Target, the ELP3-like N-terminal domain-containing protein from Nematoda: MGKKIADNQQTKEELMAITVAEIVSHLIIAHKEKRDVNLNKLRGSISSKYGLTSQPKLTDIIAAVPTDYKDVLLPKLKAKP

Starting binder, an antibody Fv: VH: QVQLVQSGAELKKPGSSVKVSCKASGYTFTLYDINWVKQAPGQGLEWIGRIFPRRDTTHYNQDFKDKATLTVDKSTNTAYMELSSLRSEDTAVYYCARDEFGEYLDWGQGTLVTVSS VL: DIQMTQSPSTLSASVGDRVTITCKASENIGDDLSWYQQKPGKAPKLLIYGADKLQTGVPSRFSGSGSGTDFTLTISSLQPDDFATYYCGQDYSKPITFGQGTKVEVK

In silico complex, binder last:
Amino acid sequence: MGKKIADNQQTKEELMAITVAEIVSHLIIAHKEKRDVNLNKLRGSISSKYGLTSQPKLTDIIAAVPTDYKDVLLPKLKAKP
Amino acid sequence: QVQLVQSGAELKKPGSSVKVSCKASGYTFTLYDINWVKQAPGQGLEWIGRIFPRRDTTHYNQDFKDKATLTVDKSTNTAYMELSSLRSEDTAVYYCARDEFGEYLDWGQGTLVTVSS
Amino acid sequence: DIQMTQSPSTLSASVGDRVTITCKASENIGDDLSWYQQKPGKAPKLLIYGADKLQTGVPSRFSGSGSGTDFTLTISSLQPDDFATYYCGQDYSKPITFGQGTKVEVK
């Protein structure tokens, strides 16, 4: 009984981490393909694919950007109209 | 370089089934949906459905829910569409496409399925 | 379902002409509109995404505009390579739907 409860909590945290990693992967790939990506649409779409009811925070996405891509992706992630 | 290579043309009799393949290369297969689109002779484009390879989750156009079955083989980076109970109205070119949130970035070359007696 | 209506269905034009194709959605789809070019016997090719963003490798004579329900594809100076059929498509809501197509043919 307790292991199933702990497993459910771990699965939710794992799905959030996967969601962040996939969002970052999409941003890197779009950059390489010289394509713009709507960040809010990306966050919503990837979260939904993993059954999450909340989206990862922008700060968590920024923290997950690999060092090699920080200079090219951070301005796009921090940009506000 | 992204490529989607589809299986060859099929000539089928009414009532039979067909399974069309779409082999993907040049990108991470599990990150993008694969969509299937029908184009009947001289007609426009009609969405059949899409599959998210990482979770095998599918969404179908209601018009194709009982006609098409979408699957993937992640070990070969290949998507499949099976059409059942073929009728003359199923004669069309069928495309697979890599999807990023409604943007069909890359398309397969198309597979002609002809259904005739 | 969101219906996408293109105008005109067929358009006769000459090289050098400015060509305008419109696409109307039956409900507000924001900017979730893409344009595709298709030549006979070939797969569609993405031209414009997000209503107005040019896909890499597409000539700059192609442009898109609009939001909400009314969208336009413009070819500023038609070239011989541009005789084709053009489709708009939306992915705002399922099912994904396309316009019926606009054939641009030689006058």
């Amino acid at each position: 009984m307790g292991k199933k409860i702990a497993d459910n909590q771990q699965t939710k945290e794992e799905l959030m981490a996967i969601t962040v990693a996939e969002i970052v992967s999409h941003l890197i790939i779009a950059h390489k393909e010289k394509r713009d990506v709507n960040l809010n649409k990306l966050r919503g779409s990837i979260s939904s694919k993993y059954g999450l009811t909340s989206q990862p925070k922008l700060t968590d996405i920024i923290a997950a950007v690999p060092t090699d891509y920080k200079d090219v992706l951070l301005p796009k992630l921090k940009a506000k109209p | 370089q992204v490529q989607l290579v589809q299986s060859g043309a099929e000539l089928k009799k009414p009532g039979s089934s067909v399974k069309v393949s779409c082999k993907a290369s040049g990108y991470t297969f599990t990150l993008y949906d694969i969509n299937w689109v029908k184009q009947a002779p001289g007609q426009g484009l009609e969405w059949i459905g899409r599959i998210f390879p990482r979770r095998d989750t599918t969404h179908y156009n209601q018009d194709f829910k009982d006609k098409a079955t979408l699957t993937v083989d992640k070990s070969t980076n290949t998507a499949y569409m099976e059409l059942s109970s073929l009728r003359s109205e199923d004669t069309a070119v069928y495309y697979c496409a890599r999807d990023e949130f409604g943007e069909y970035l890359d398309w397969g070359q198309g597979t002609l399925v002809t259904v005739s007696s | 379902d969101i219906q996408m209506t293109q105008s005109p269905s067929t358009l006769s034009a000459s090289v050098g002409d400015r060509v305008t194709i419109t696409c109307k959605a039956s409900e507000n789809i924001g900017d979730d509109l893409s344009w595709y070019q298709q030549k006979p016997g070939k797969a569609p090719k993405l031209l414009i995404y997000g209503a107005d963003k040019l896909q890499t490798g597409v000539p700059s004579r192609f442009s898109g505009s609009g939001s909400g329900t009314d969208f336009t594809l413009t070819i500023s100076s038609l070239q011989p390579d541009d005789f084709a059929t053009y489709y708009c498509g939306q992915d705002y809501s399922k099912p994904i739907t396309f316009g019926q197509g606009t054939k641009v043919e030689v006058k």

The site is mostly helical, including Glu22, His26, Ile29, Glu33, Lys41, Leu42, Lys49 and Tyr50, with a loop from Lys34 to Val37. Target residues have no prefix, while H: and L: mark the binder's heavy and light chains, each numbered sequentially. Nothing here is measured: structures and outcomes alike are computed. The template is the best design so far.

## Trial 1: H:Y32F

H:Tyr32, in CDR-H1, rests against His26 and Ile29. What happens to binding with H:Y32F?

It is predicted to improve, and the change joins the template. Phenylalanine keeps both contacts, so the gain may come from shedding a polar hydroxyl near the hydrophobic Ile29.

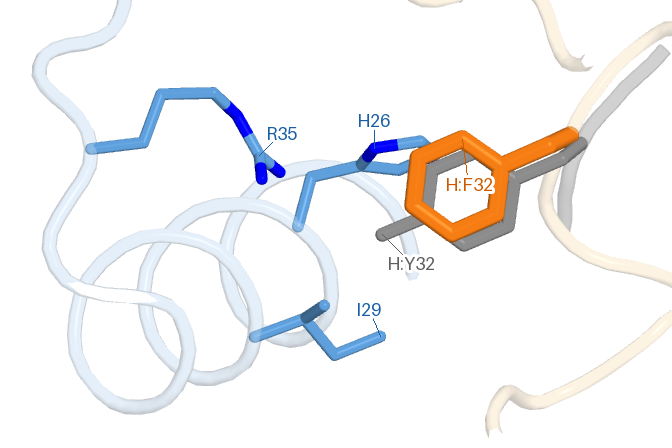
H:Y32F beside His26, Ile29 and Arg35, with the old side chain gray, the new one orange and target residues blue. Each close-up shows one of several predicted models, with close polar atoms joined by dashes; the discussion ignores those that don't recur across predictions.

## Trial 2: H:F32N

H:Phe32 now covers His26 and Ile29. Does H:F32N give the target a stronger partner?

No, a far weaker one is predicted, with no reliable placement on the target. A small polar amide probably cannot replace the ring's broad surface.

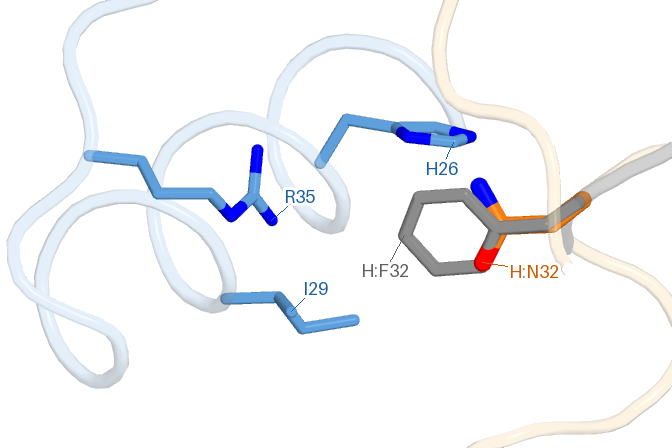
H:F32N with His26, Ile29 and Arg35.

## Trial 3: H:D56G and H:F101V

H:Asp56, in CDR-H2, has no lasting target contact. H:Phe101, in CDR-H3, touches His26, Val37, Lys41, Leu42, Ser45 and Ile46, and its backbone hydrogen-bonds to Lys41. Should H:D56G with H:F101V be avoided?

No, the pair greatly boosts predicted binding and becomes part of the template. H:Gly56 makes no steady contact, H:Val101 touches only Lys41 and Leu42, and H:Glu100 gains Val37. A smaller side chain may let the loop settle better, but neither change is tested alone.

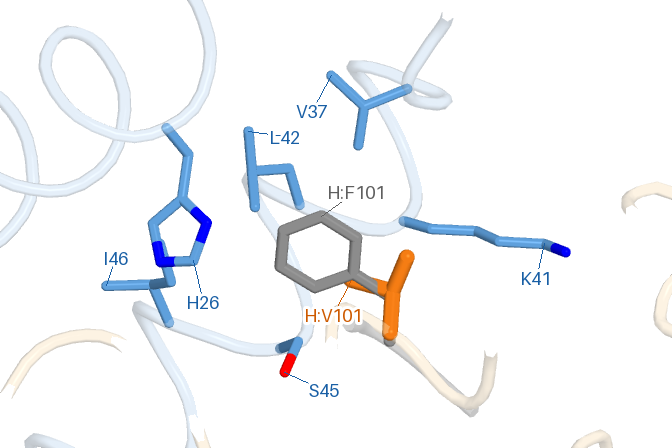
H:F101V among His26, Val37, Lys41, Leu42, Ser45 and Ile46.

## Trial 4: H:R50Q and H:L105R

H:Arg50, in CDR-H2, has no consistent contact, while H:Leu105, in CDR-H3, lies against Arg35. How do H:R50Q and H:L105R together alter the interaction?

They leave its predicted strength about the same, and the template stands. H:Gln50 stays uninvolved, and H:Arg105 still touches Arg35 but brings a like charge close. H:Glu103 and L:Asp91 gain salt bridges to Lys41, and H:Glu100 trades Val37 for a backbone hydrogen bond to Ser45. Gains and losses may cancel.

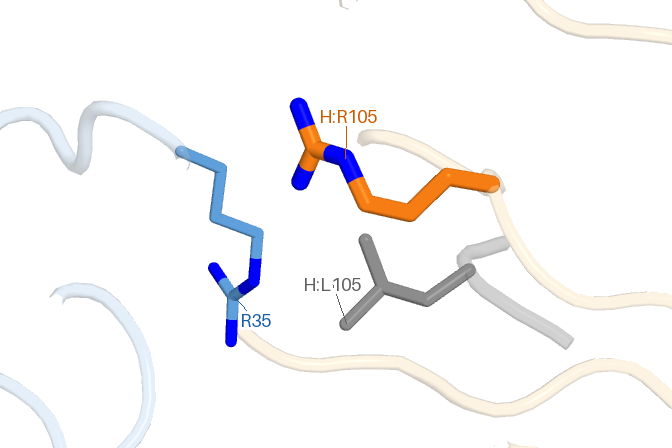
H:L105R next to Arg35.

## Trial 5: L:Q55E

L:Gln55, in CDR-L2, only grazes Arg35. Does L:Q55E cost anything in binding?

No, predicted binding holds, though the change is not kept. Glutamate could complement arginine's charge, but it too only brushes Arg35 and forms no salt bridge.

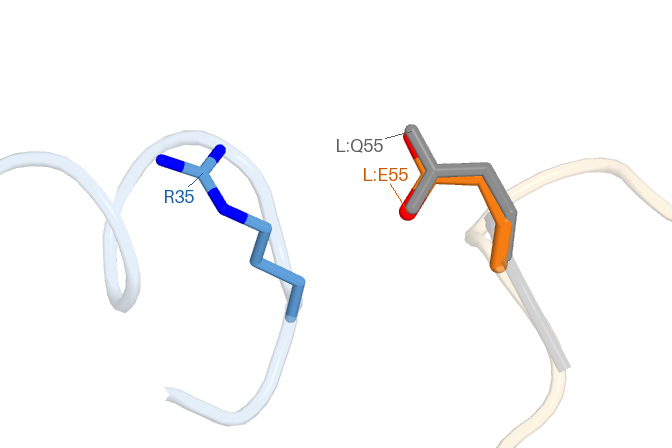
L:Q55E near Arg35.

## Trial 6: H:F52T

H:Phe52, in CDR-H2, leans on Lys49 and Tyr50. What does H:F52T do to binding?

Binding is predicted to become much weaker. Threonine keeps Lys49 but loses Tyr50, probably because it lacks the ring's reach. H:Arg54 picks up packing and a hydrogen bond with Tyr50, apparently without making up the loss.

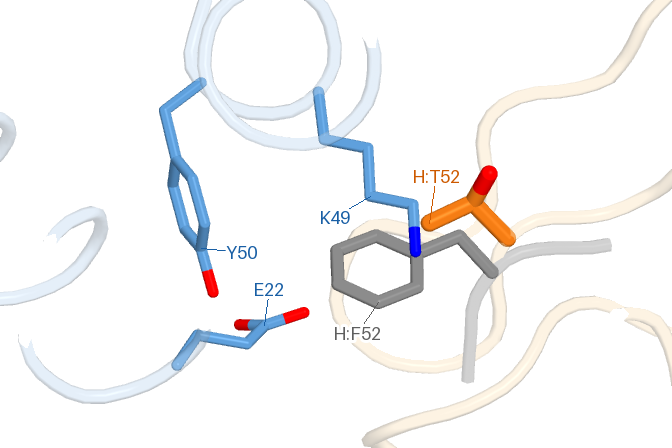
H:F52T with Glu22, Lys49 and Tyr50.

## Trial 7: H:R50E and H:R55W

H:Arg50 has no regular target partner. H:Arg55, in CDR-H2, hydrogen-bonds to the Lys49 backbone and rests on Tyr50. Would H:R50E with H:R55W make a stronger partner?

No, the prediction is a much weaker one. H:Glu50 finds no steady contact. Tryptophan keeps Tyr50 but drops the hydrogen bond, and H:Phe52 loses Tyr50. The bulky ring may disturb that packing, though the charge reversal at H:50 could also be responsible.

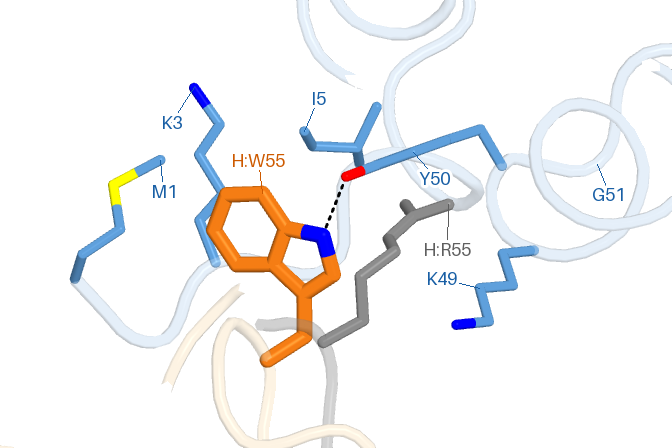
H:R55W with nearby target residues including Lys49, Tyr50 and Gly51.

## Trial 8: H:F52N

The template's H:Phe52 spans Lys49 and Tyr50. Is H:F52N a change to avoid?

Yes, predicted binding drops steeply. Like threonine, asparagine touches only Lys49, while H:Arg54 again packs against Tyr50 and hydrogen-bonds to it. Both small polar replacements suggest that the ring's contact with Tyr50 matters.

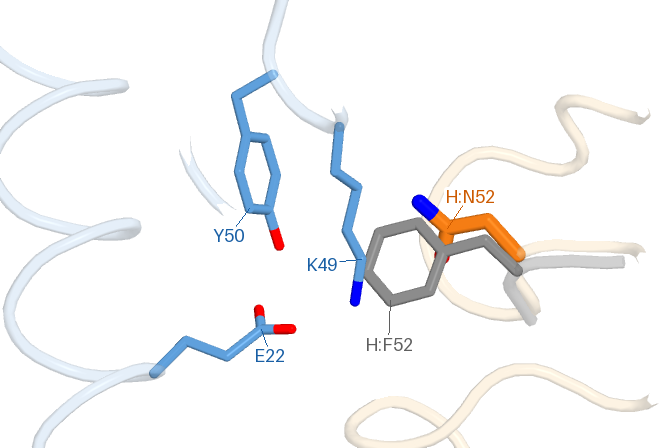
H:F52N with Glu22, Lys49 and Tyr50.

## Trial 9: H:F32Y and H:R54K

H:Phe32 contacts His26 and Ile29, and H:Arg54, in CDR-H2, forms a salt bridge with Glu22. How is the interaction affected by H:F32Y plus H:R54K?

It is diminished in the prediction. Lysine keeps the salt bridge and adds a hydrogen bond to Tyr50, while tyrosine touches His26 but not Ile29. Undoing the first trial's change could explain the decline, so lysine's own effect is unclear.

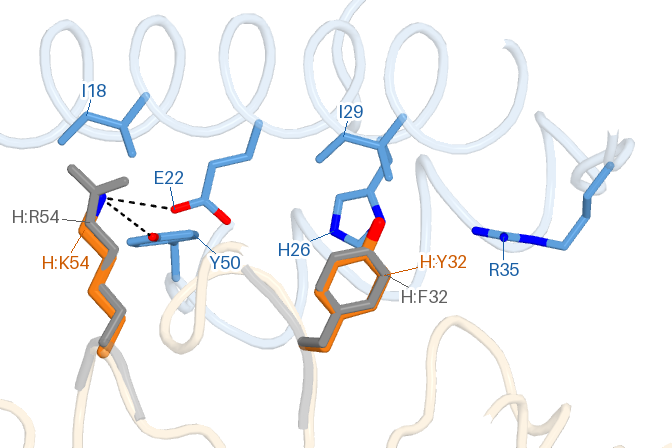
H:F32Y and H:R54K with target residues including Glu22, His26, Ile29 and Tyr50.

## Trial 10: H:E100Y

H:Glu100, in CDR-H3, touches His26 and Val37, hydrogen-bonds to His26 and forms a salt bridge with Arg35. Is there any cost to H:E100Y?

Yes, much of the predicted binding is lost. Tyrosine lies against His26, Arg35 and Leu42 but makes neither polar bond. H:Arg98 is no longer close to the like-charged Arg35, yet any relief seems too small to offset losing the carboxylate.

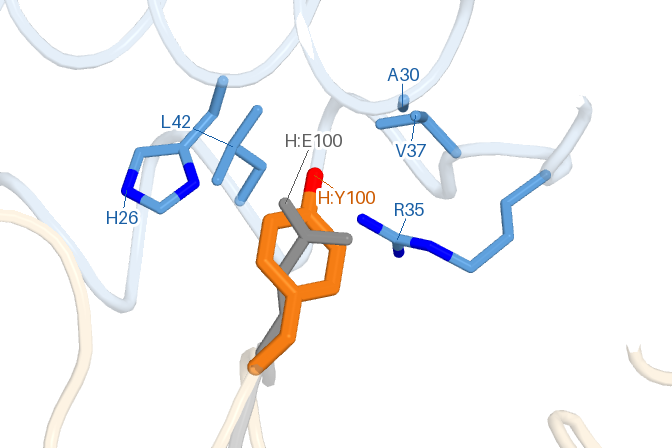
H:E100Y among His26, Ala30, Arg35, Val37 and Leu42.

## Trial 11: H:F32Y and H:R98N

H:Phe32 sits on His26 and Ile29. H:Arg98, in CDR-H3, forms a salt bridge with Glu33 while lying near the positive Arg35. What happens if H:F32Y is combined with H:R98N?

Predicted binding gets far weaker, and no dependable bound arrangement emerges. Short, neutral asparagine cannot form the salt bridge. That is a plausible cause, since earlier designs with H:Tyr32 still dock, but the two changes are not separated here.

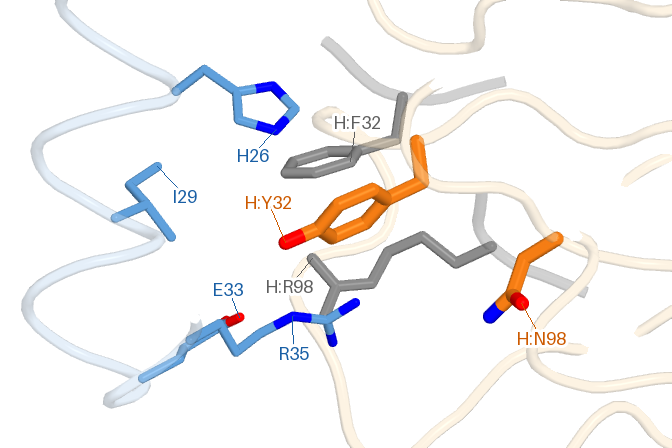
H:F32Y and H:R98N with His26, Ile29, Glu33 and Arg35.

## Trial 12: H:R98P

H:Arg98 pairs with Glu33, close to Arg35. Does the target get a stronger partner from H:R98P alone?

No, a far weaker one is expected, again without a trustworthy position on the target. Proline removes the charge that pairs with Glu33 and may also distort the base of the loop.

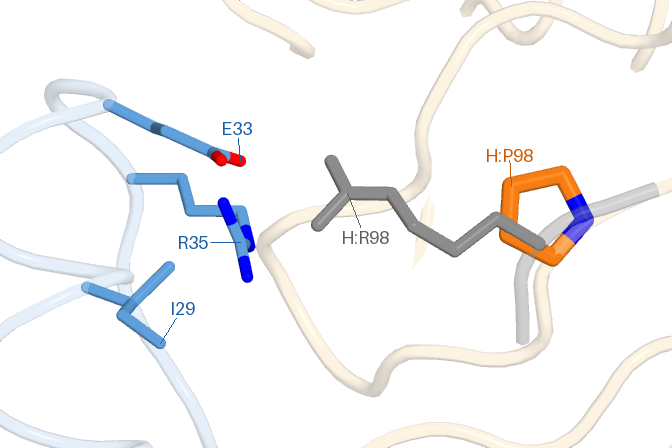
H:R98P laid onto the earlier design's pose, with Ile29, Glu33 and Arg35.

## Trial 13: H:R55S

H:Arg55 reaches Tyr50 and the backbone of Lys49. Should H:R55S be avoided?

Yes, predicted binding drops. Serine holds neither contact, and H:Phe52 loses Tyr50, although H:Arg54 gains packing and a hydrogen bond there. Since H:Phe52 also loses Tyr50 in the tryptophan variant, H:Arg55 may help keep those rings together.

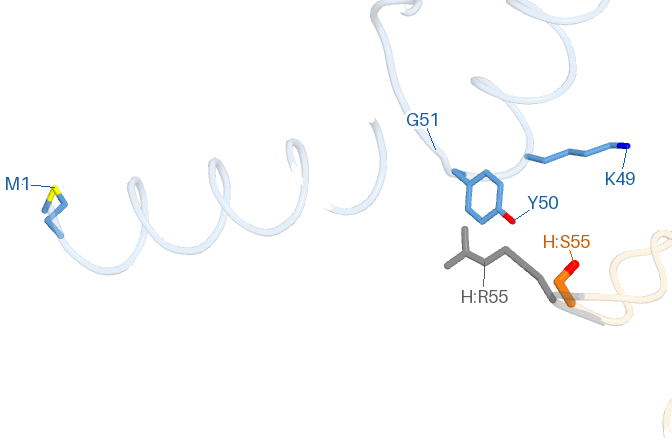
H:R55S with Met1, Lys49, Tyr50 and Gly51.

## Trial 14: L:D91G

L:Asp91, in CDR-L3, has no persistent target contact in the template. How does L:D91G alter the interaction?

The predicted interaction is enhanced, and the change enters the template. Glycine makes no steady contact either, so the contacts do not explain the gain. Removing a charge or freeing the backbone might help indirectly.

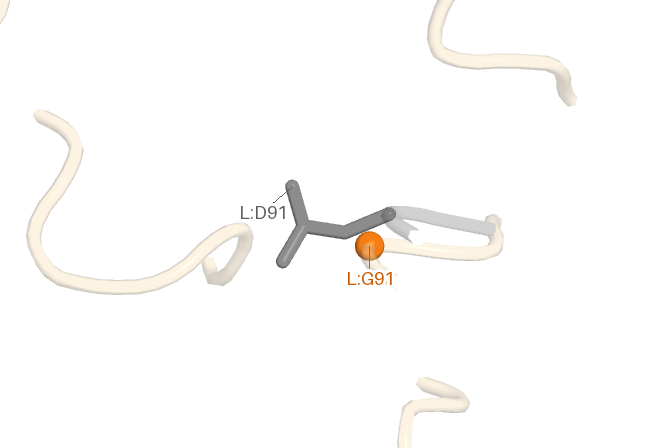
L:D91G, with no target residue close enough to draw.

## Trial 15: L:I96L

L:Ile96, also in CDR-L3, makes no stable contact with the target. Does L:I96L cost any binding?

No, predicted binding is roughly unchanged, and the template stays. Leucine is similarly sized and hydrophobic, and it likewise sits away from the target.

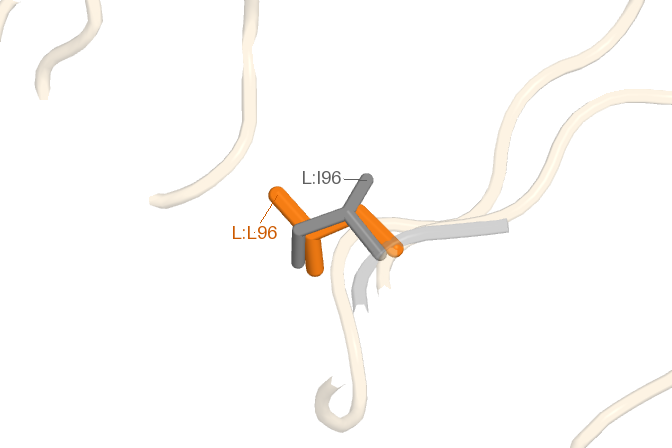
L:I96L, with no target residue near enough to show.

## The final design

The best design carries H:Y32F, H:D56G, H:F101V and L:D91G. It has a confidently modelled interface and is predicted to bind far better than the start.

Its sequence: VH: QVQLVQSGAELKKPGSSVKVSCKASGYTFTLFDINWVKQAPGQGLEWIGRIFPRRGTTHYNQDFKDKATLTVDKSTNTAYMELSSLRSEDTAVYYCARDEVGEYLDWGQGTLVTVSS VL: DIQMTQSPSTLSASVGDRVTITCKASENIGDDLSWYQQKPGKAPKLLIYGADKLQTGVPSRFSGSGSGTDFTLTISSLQPDDFATYYCGQGYSKPITFGQGTKVEVK

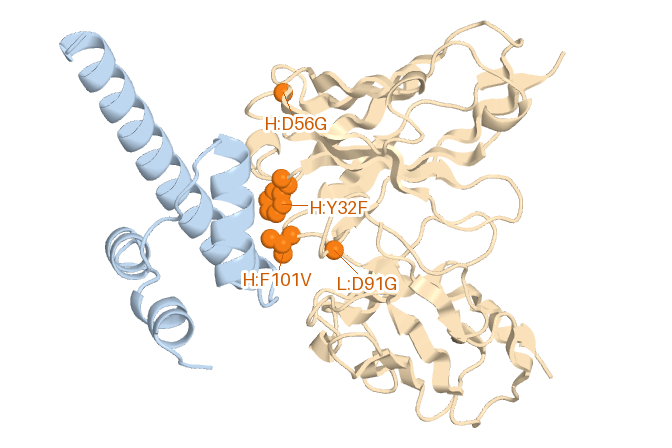
The final complex, with the target pale blue, the binder pale orange and side chains that differ from the start as orange spheres.

## What does this target want from a binder?

The predictions favor two aromatic contacts: phenylalanine at H:32 against His26 and Ile29, and phenylalanine at H:52 against Lys49 and Tyr50, with arginine at H:55 alongside. They also favor matched charges in CDR-H3, with H:Arg98 facing Glu33 and H:Glu100 engaging Arg35 and His26. Compact valine at H:101, on Lys41 and Leu42, is favored together with glycine at H:56, and glycine is preferred to aspartate at L:91.

The final model also pairs H:Arg54 with Glu22, H:Asp33 with Lys49, and L:Asp31 and L:Asp32 with Lys41, while L:Tyr49, L:Lys53 and L:Thr56 hold the stretch from Glu33 to Asp36. No trial isolates these contributions.

The predictions argue against small polar residues at H:32, H:52 or H:55, and against giving up the charges at H:98 or H:100. Extra bulk or more contacts alone do not ensure better predicted binding.